Substitutions in a minibinder against an archaeal DUF211 protein

Our target is a DUF211 domain-containing protein from Archaea: MSKRSSANIRKLVLDVLKPHSPTLPEFAAKLGAVPGVSGANVTLIEIDKDTETVKVTVEGELDYGKIRAVIEEWGGVIHSVDEVSTGSFKSGDSSSKEKRSRLRTQEDKD

We start from this 71-residue minibinder: GYIIKEIRIKGKNYEDILDKAIEQVIETLEELGLLGRPVRVRVYYNGREFRRGSADFSEDDEFILRLEIPV

Computed backbone of the complex, before any changes:
């Protein structure tokens, strides 16, 4: 069966509520230090009296449980997981750049 | 375009729902042969988007996981 998902998560976009401290750069640095993370970005969405809502984007070879644990260690709480990208990015698609907005599949494109 | 999949899920608490959502993303991409594609994830309860703290629920409550996968 698999020792754990056979696909690796390569990107997560999360909506996170956090206290004002640590600051955004500090929070991003903590996320970037997680093993497997190759990049972390934290963007402020809304500031409230005692908390901030931020969009967290992490990339790399990710373990969701470890990312959640670090977010929680620094006082954050995940409100939603908004995007997941998996990695079997190997060869065939090394262009990785997908473009062409030809979205002409008829399925449910509305 | 996009492939849209809606999957019914249940969970003991919100963390369980998120874990299951991530598992469903991987399983769905494997079934479709689309591993490597980004997937936009949304969770709905009673037709409205549901996030941590939206409402109380129990493990018998059913949510719709909506996955949007560009193709």
């Amino acid at each position: 069966m698999s020792k754990r998902s056979s696909a690796n998560i390569r990107k997560l976009v999360l909506d996170v509520l956090k206290p004002h401290s640590p600051t955004l750069p500090e929070f991003a640095a903590k996320l970037g230090a997680v093993p497997g993370v190759s990049g972390a970005n934290v963007t402020l969405i809304e500031i409230d009296k005692d908390t901030e809502t931020v969009k967290v984007t992490v990339e790399g070879e990710l373990d969701y449980g470890k990312i959640r644990a670090v977010i929680e260690e620094w006082g954050g709480v995940i409100h939603s997981v908004d995007e997941v990208s998996t990695g079997s990015f190997k060869s065939g698609d090394s262009s990785s750049k997908e473009k062409r907005s030809r979205l002409r599949t008829q399925e449910d494109k509305d | 375009g996009y492939i849209i999949k809606e999957i019914r899920i249940k969970g003991k608490n919100y963390e369980d729902i998120l874990d299951k959502a991530i598992e469903q993303v991987i399983e769905t991409l494997e079934e479709l042969g689309l591993l490597g594609r980004p997937v936009r994830v949304r969770v709905y309860y009673n037709g409205r988007e549901f996030r941590r703290g939206s409402a109380d629920f129990s493990e018998d409550d059913e949510f719709i996981l909506r996955l949007e996968i560009p193709v």

Let's look at the site. The binder's second strand pairs with a target strand, V39 and V41 making backbone hydrogen bonds to target V84 and D82. Alongside, the binder's helix rests L18, I22, V25 and L29 on target V81, Y64, V84 and T86. Binder D19 and R51 add salt bridges to target R68 and D15.

All structures and effects on binding here are computed, not measured. Each trial alters the best design so far, which we call the template.

Trial 1. E15N, in the binder's helix, is predicted to be advantageous. The glutamate sits near target E72, another negative charge, whereas the neutral asparagine lies against target R68. Relief of that repulsion is a likely reason, though the binder also shifts position. N15 enters the template.

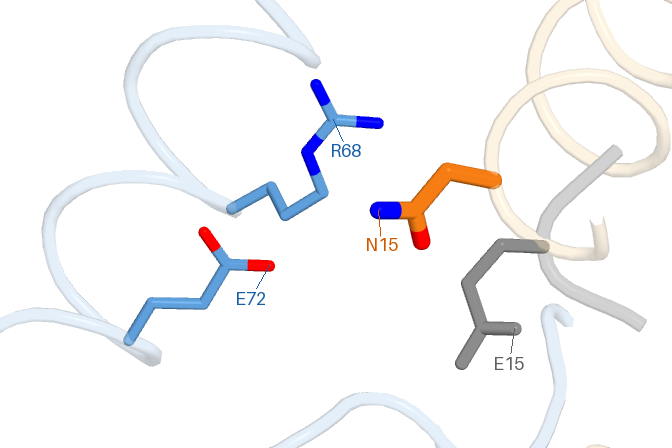
E15N is shown with the old side chain in gray, the new one in orange, and target R68 and E72 in blue. Only one of the repeated predictions is pictured each time, with dashes for its possible hydrogen bonds; only those that persist from model to model count as bonds in the text.

Trial 2. With G36E in a loop and V39I in the second strand, predicted affinity is much lower. The glutamate gains a salt bridge to target R10 but loses glycine's backbone hydrogen bonds to target T86 and G87. Isoleucine keeps the bond to target V84, yet the binder moves. The loop may need glycine's flexibility, or the strand a smaller side chain. We keep neither substitution.

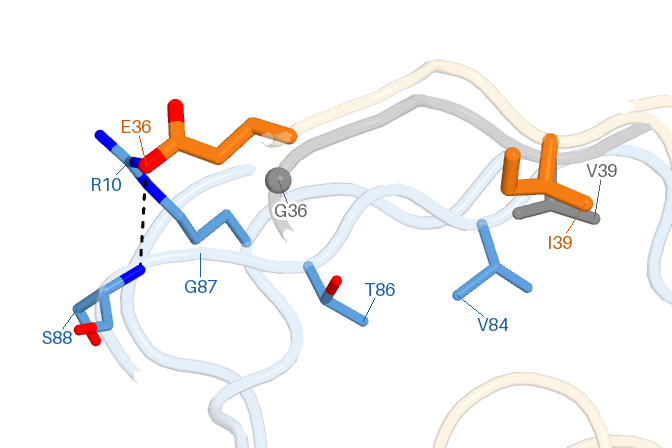
G36E and V39I appear with target R10, V84, T86 and G87, the old binder overlaid on the new pose.

Trial 3. The loop substitutions R37Y and R52M are predicted to destabilize the complex, so the template stands. Either residue at position 37 only grazes the target. Methionine preserves R52's packing against target V77 and H79 but drops its hydrogen bond to the backbone of target I78. That loss may contribute, as may neighbouring R51 losing its bond to target S80.

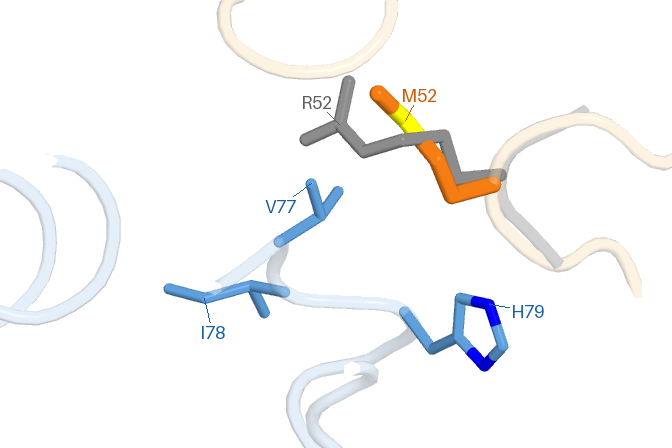
R52M is drawn beside target V77, I78 and H79.

Trial 4. P38Y, just before the second strand, is predicted to be damaging and is set aside. Proline makes only glancing contact, while tyrosine lies against target S85. The added contact doesn't explain the decline.

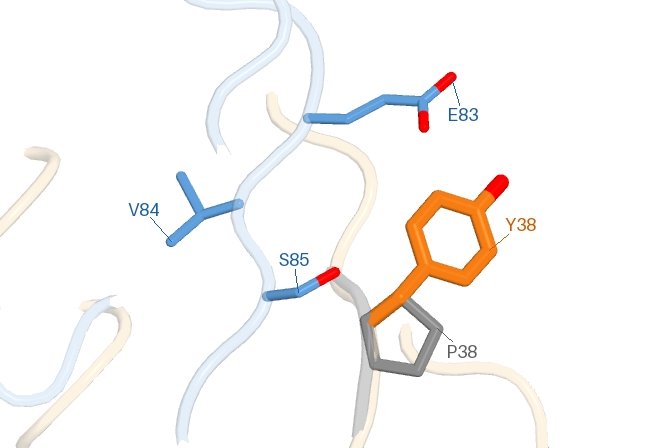
P38Y is shown with target E83, V84 and S85.

Trial 5. R40H, within the second strand, is predicted to be tolerated. Arginine only brushes target D82, and histidine settles against target E83, but binder R42 loses its hydrogen bond to the D82 backbone. Gain and loss may cancel, and without an improvement we keep the template.

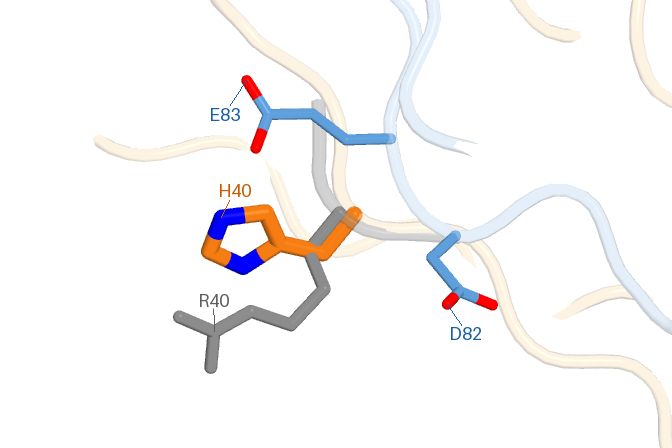
R40H appears next to target D82 and E83.

Trial 6. Together, Y14S in the helix and R51K in a loop are predicted to stabilize the complex. Serine gives up tyrosine's packing and hydrogen bond with target H79. Lysine retains the salt bridge to target D15 and trades a hydrogen bond to target S80 for packing against H79 and S80. Perhaps the smaller serine leaves it room there, but we can't divide the credit. Both are carried forward.

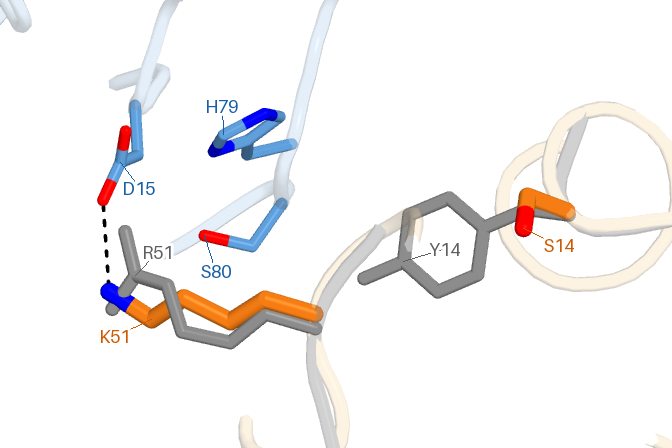
Y14S and R51K are shown with target D15, H79 and S80, the old binder overlaid on the new pose.

Trial 7. Predicted affinity is lower with K5R in the first strand and E27K in the helix. Binder position 5 has no lasting target contact either way. Reversing the charge at 27 removes a salt bridge to target R4, plausibly the main cost, and binder E30, L35 and G36 lose contacts too. The template is unchanged.

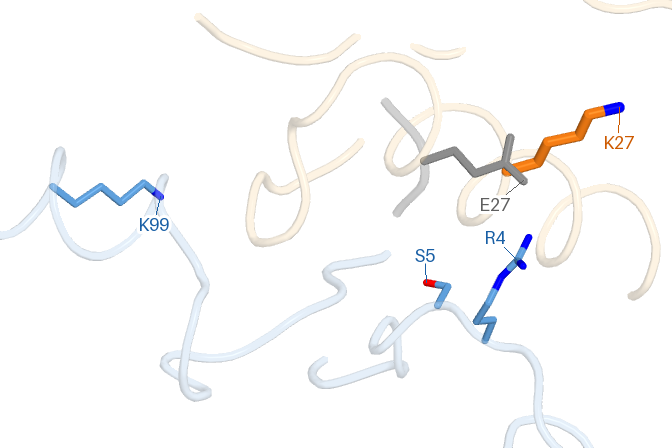
E27K is drawn with target R4, S5 and K99.

Trial 8. The helix substitutions S14F and L29V give higher predicted affinity. Phenylalanine lightly touches target I78 and H79, where serine has no stable contact, and valine takes over leucine's place against target T86. Binder G36 gains a backbone pairing with T86, and binder R52 a hydrogen bond to the I78 backbone. The shorter valine may let the neighbouring loop settle, although neither substitution is tested alone. Both join the template.

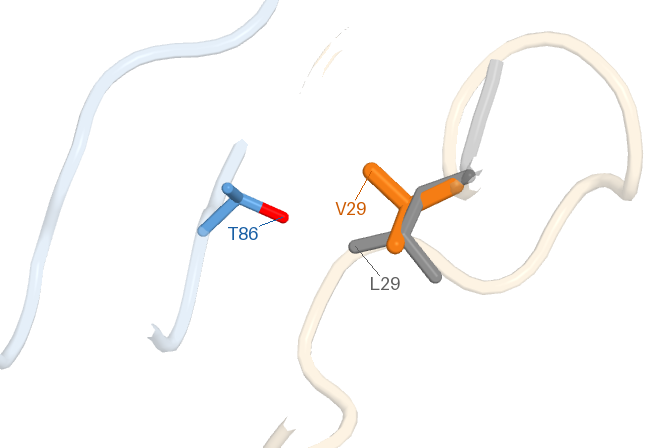
L29V is shown beside target T86.

Trial 9. R37A with P38R leaves predicted affinity about level. Alanine's backbone hydrogen-bonds to target T86, which R37 merely skims, and the new arginine rests on target E83 as proline does. However, binder V29 and G36 lose contacts with T86, so the loop seems to exchange one grip for another. Neither substitution is retained.

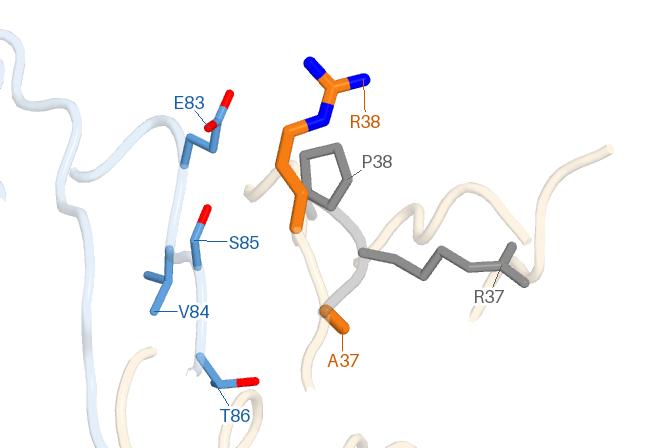
R37A and P38R appear along target E83, V84, S85 and T86.

Trial 10. L35D and V39R are predicted to be severely damaging, and we discard them. Aspartate loses leucine's nonpolar contact with target A7. The backbone at binder position 39 switches partners from target V84 to T86, and the displaced binder has its R40 near target K11, another positive charge. The new charges probably upset the alignment of the paired strands.

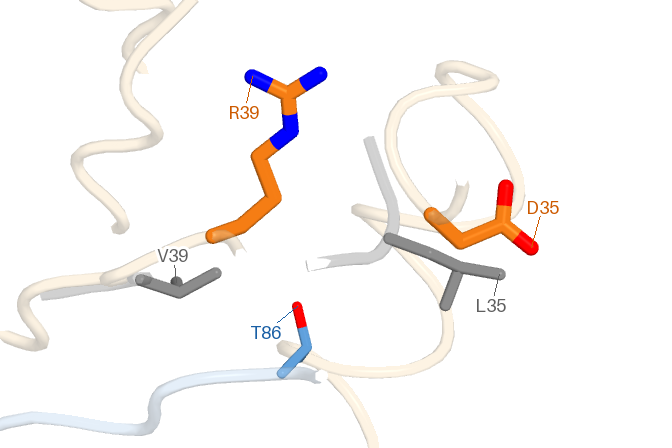
L35D and V39R are shown with target T86, the old binder overlaid on the new pose.

Trial 11. P70D, in the third strand, is predicted to be neutral. Neither residue holds a contact with the target, which probably explains the indifference, even with some rearrangement at binder G36 and P38. Proline stays.

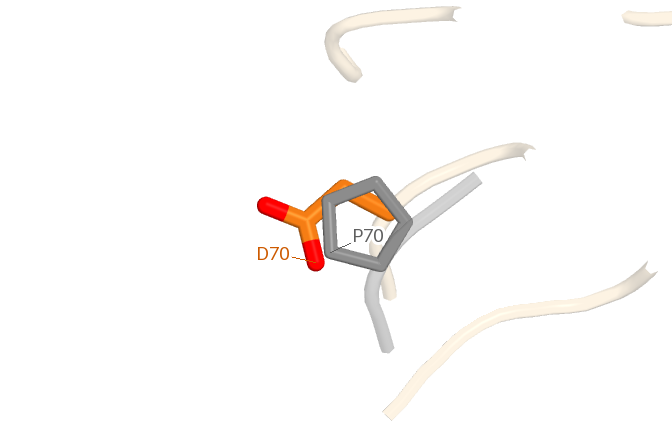
P70D is shown with no target residue near enough to draw.

Trial 12. In the helix, L18K and I22M are predicted to destabilize the complex greatly. Leucine nestles against target I78 and V81, and lysine abandons both for target Y64. Methionine keeps isoleucine's contact with Y64 and also reaches target I9 and V84. Placing a charge on this hydrophobic face is a likely cost, though the longer methionine may share the blame. We keep the template.

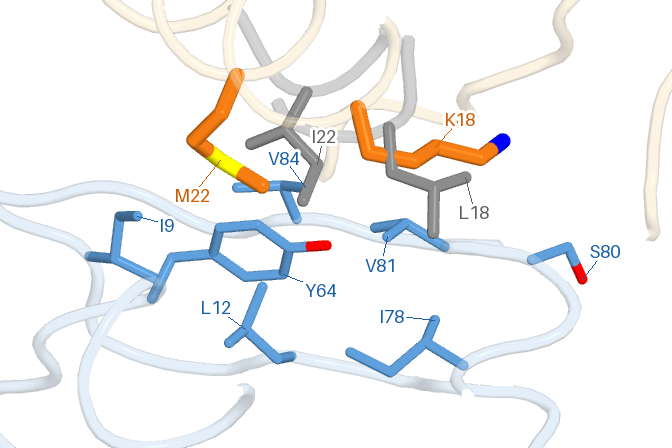
L18K and I22M appear among target I9, Y64, I78, V81 and V84.

Trial 13. Combining V39M with K51Q makes predicted affinity far lower, so neither goes forward. Methionine maintains the backbone bond to target V84, but the binder shifts. Neutral glutamine lies against target H79 and cannot replace lysine's salt bridge to target D15. Extra bulk in the strand, the missing charge, or both could be responsible.

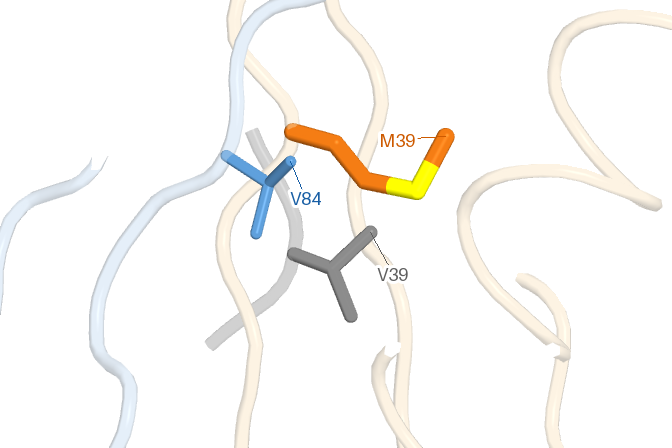
V39M is drawn with target V84.

Trial 14. I26V in the helix and L35P in the following loop are predicted to be tolerated. Valine, like isoleucine, touches the target only lightly. Proline gives up leucine's contact with target A7 and skims target T86 to S88, while binder I22 gains contact with target V81. Leucine's packing therefore looks dispensable here, but with no net gain the template stands.

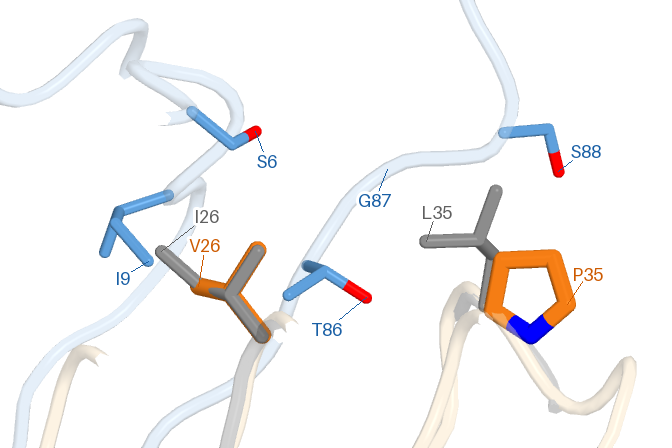
I26V and L35P are shown with target I9, T86, G87 and S88, the old binder overlaid on the new pose.

Trial 15. Predicted affinity hardly moves with the loop substitutions P38R and Y45L. Arginine again matches proline's contact with target E83, and binder position 45 stays out of the interface. A positive charge beside that glutamate brings no evident benefit, and we adopt neither.

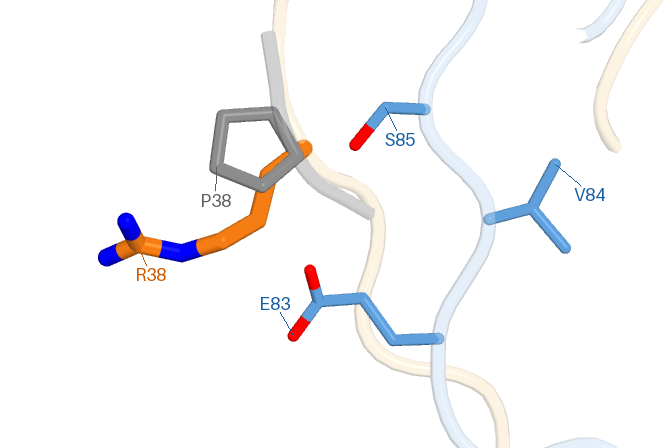
P38R appears beside target E83, V84 and S85.

Trial 16. I22V alone is predicted to make little difference. Valine preserves the helix's contact with target Y64 and adds target V81, suggesting that either branched hydrophobic residue suits this patch. The template keeps isoleucine.

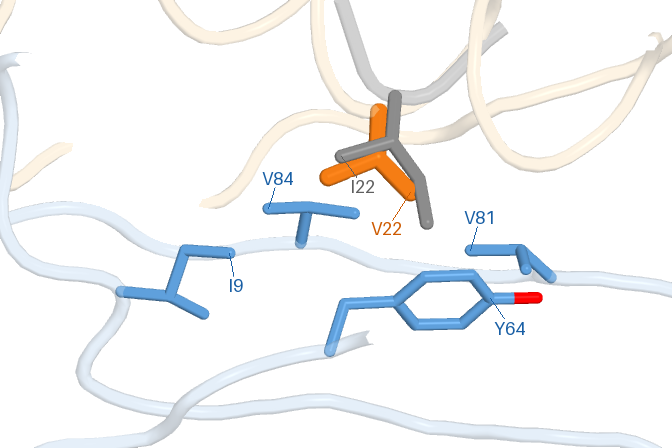
I22V is drawn with target I9, Y64, V81 and V84.

Trial 17. L18Y is predicted to be damaging and is not kept. Tyrosine still meets target V81 but exchanges leucine's contact with target I78 for the polar S80, while binder F14 takes up I78. This spot appears to prefer an aliphatic side chain to a larger, partly polar ring.

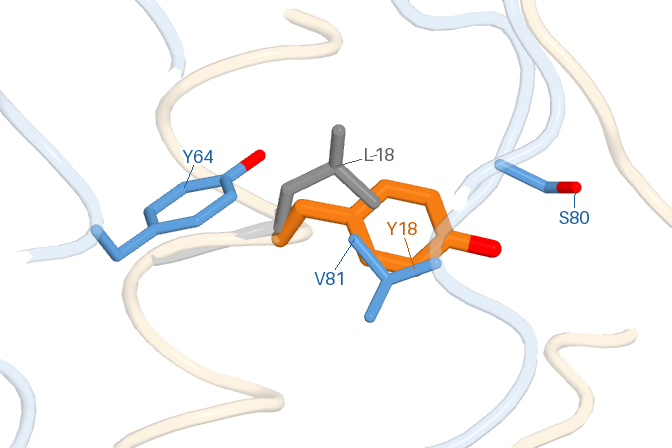
L18Y is shown with target Y64, S80 and V81, the old binder overlaid on the new pose.

The best design overall is the template from trial 8, with much higher predicted affinity than the start. It carries Y14F, reached by way of serine, together with E15N, L29V and R51K: GYIIKEIRIKGKNFNDILDKAIEQVIETVEELGLLGRPVRVRVYYNGREFKRGSADFSEDDEFILRLEIPV

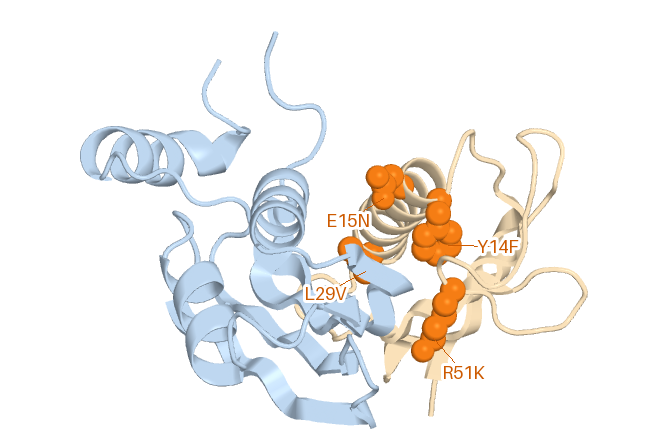
The final complex has the target in pale blue and the binder in pale orange, with side chains that differ from the start as orange spheres.

So what does this target want? The predictions favor backbone pairing along its strand, with binder G36, V39 and V41 meeting target T86, V84 and D82. Valine is the safest choice at 39: every larger replacement comes with a displaced binder and a large predicted loss, though always alongside another substitution.

On the binder's helix, they favor an aliphatic face, with L18 against target I78 and V81, isoleucine or valine at 22 against target Y64, and V25 and V29 against target V84 and T86. Around that face, the favored design has a neutral residue at 15, acidic D19 for target R68, and a positive residue at 51 for target D15. It also keeps E27 acidic, and uses E30 and R52 to hydrogen-bond to the target backbone at A7 and I78.

Binder positions 40, 45 and 70 look more forgiving. The predictions argue against tyrosine at 18 or 38 and, less certainly because the substitutions come in pairs, against charges at 18, 35, 36 or 39.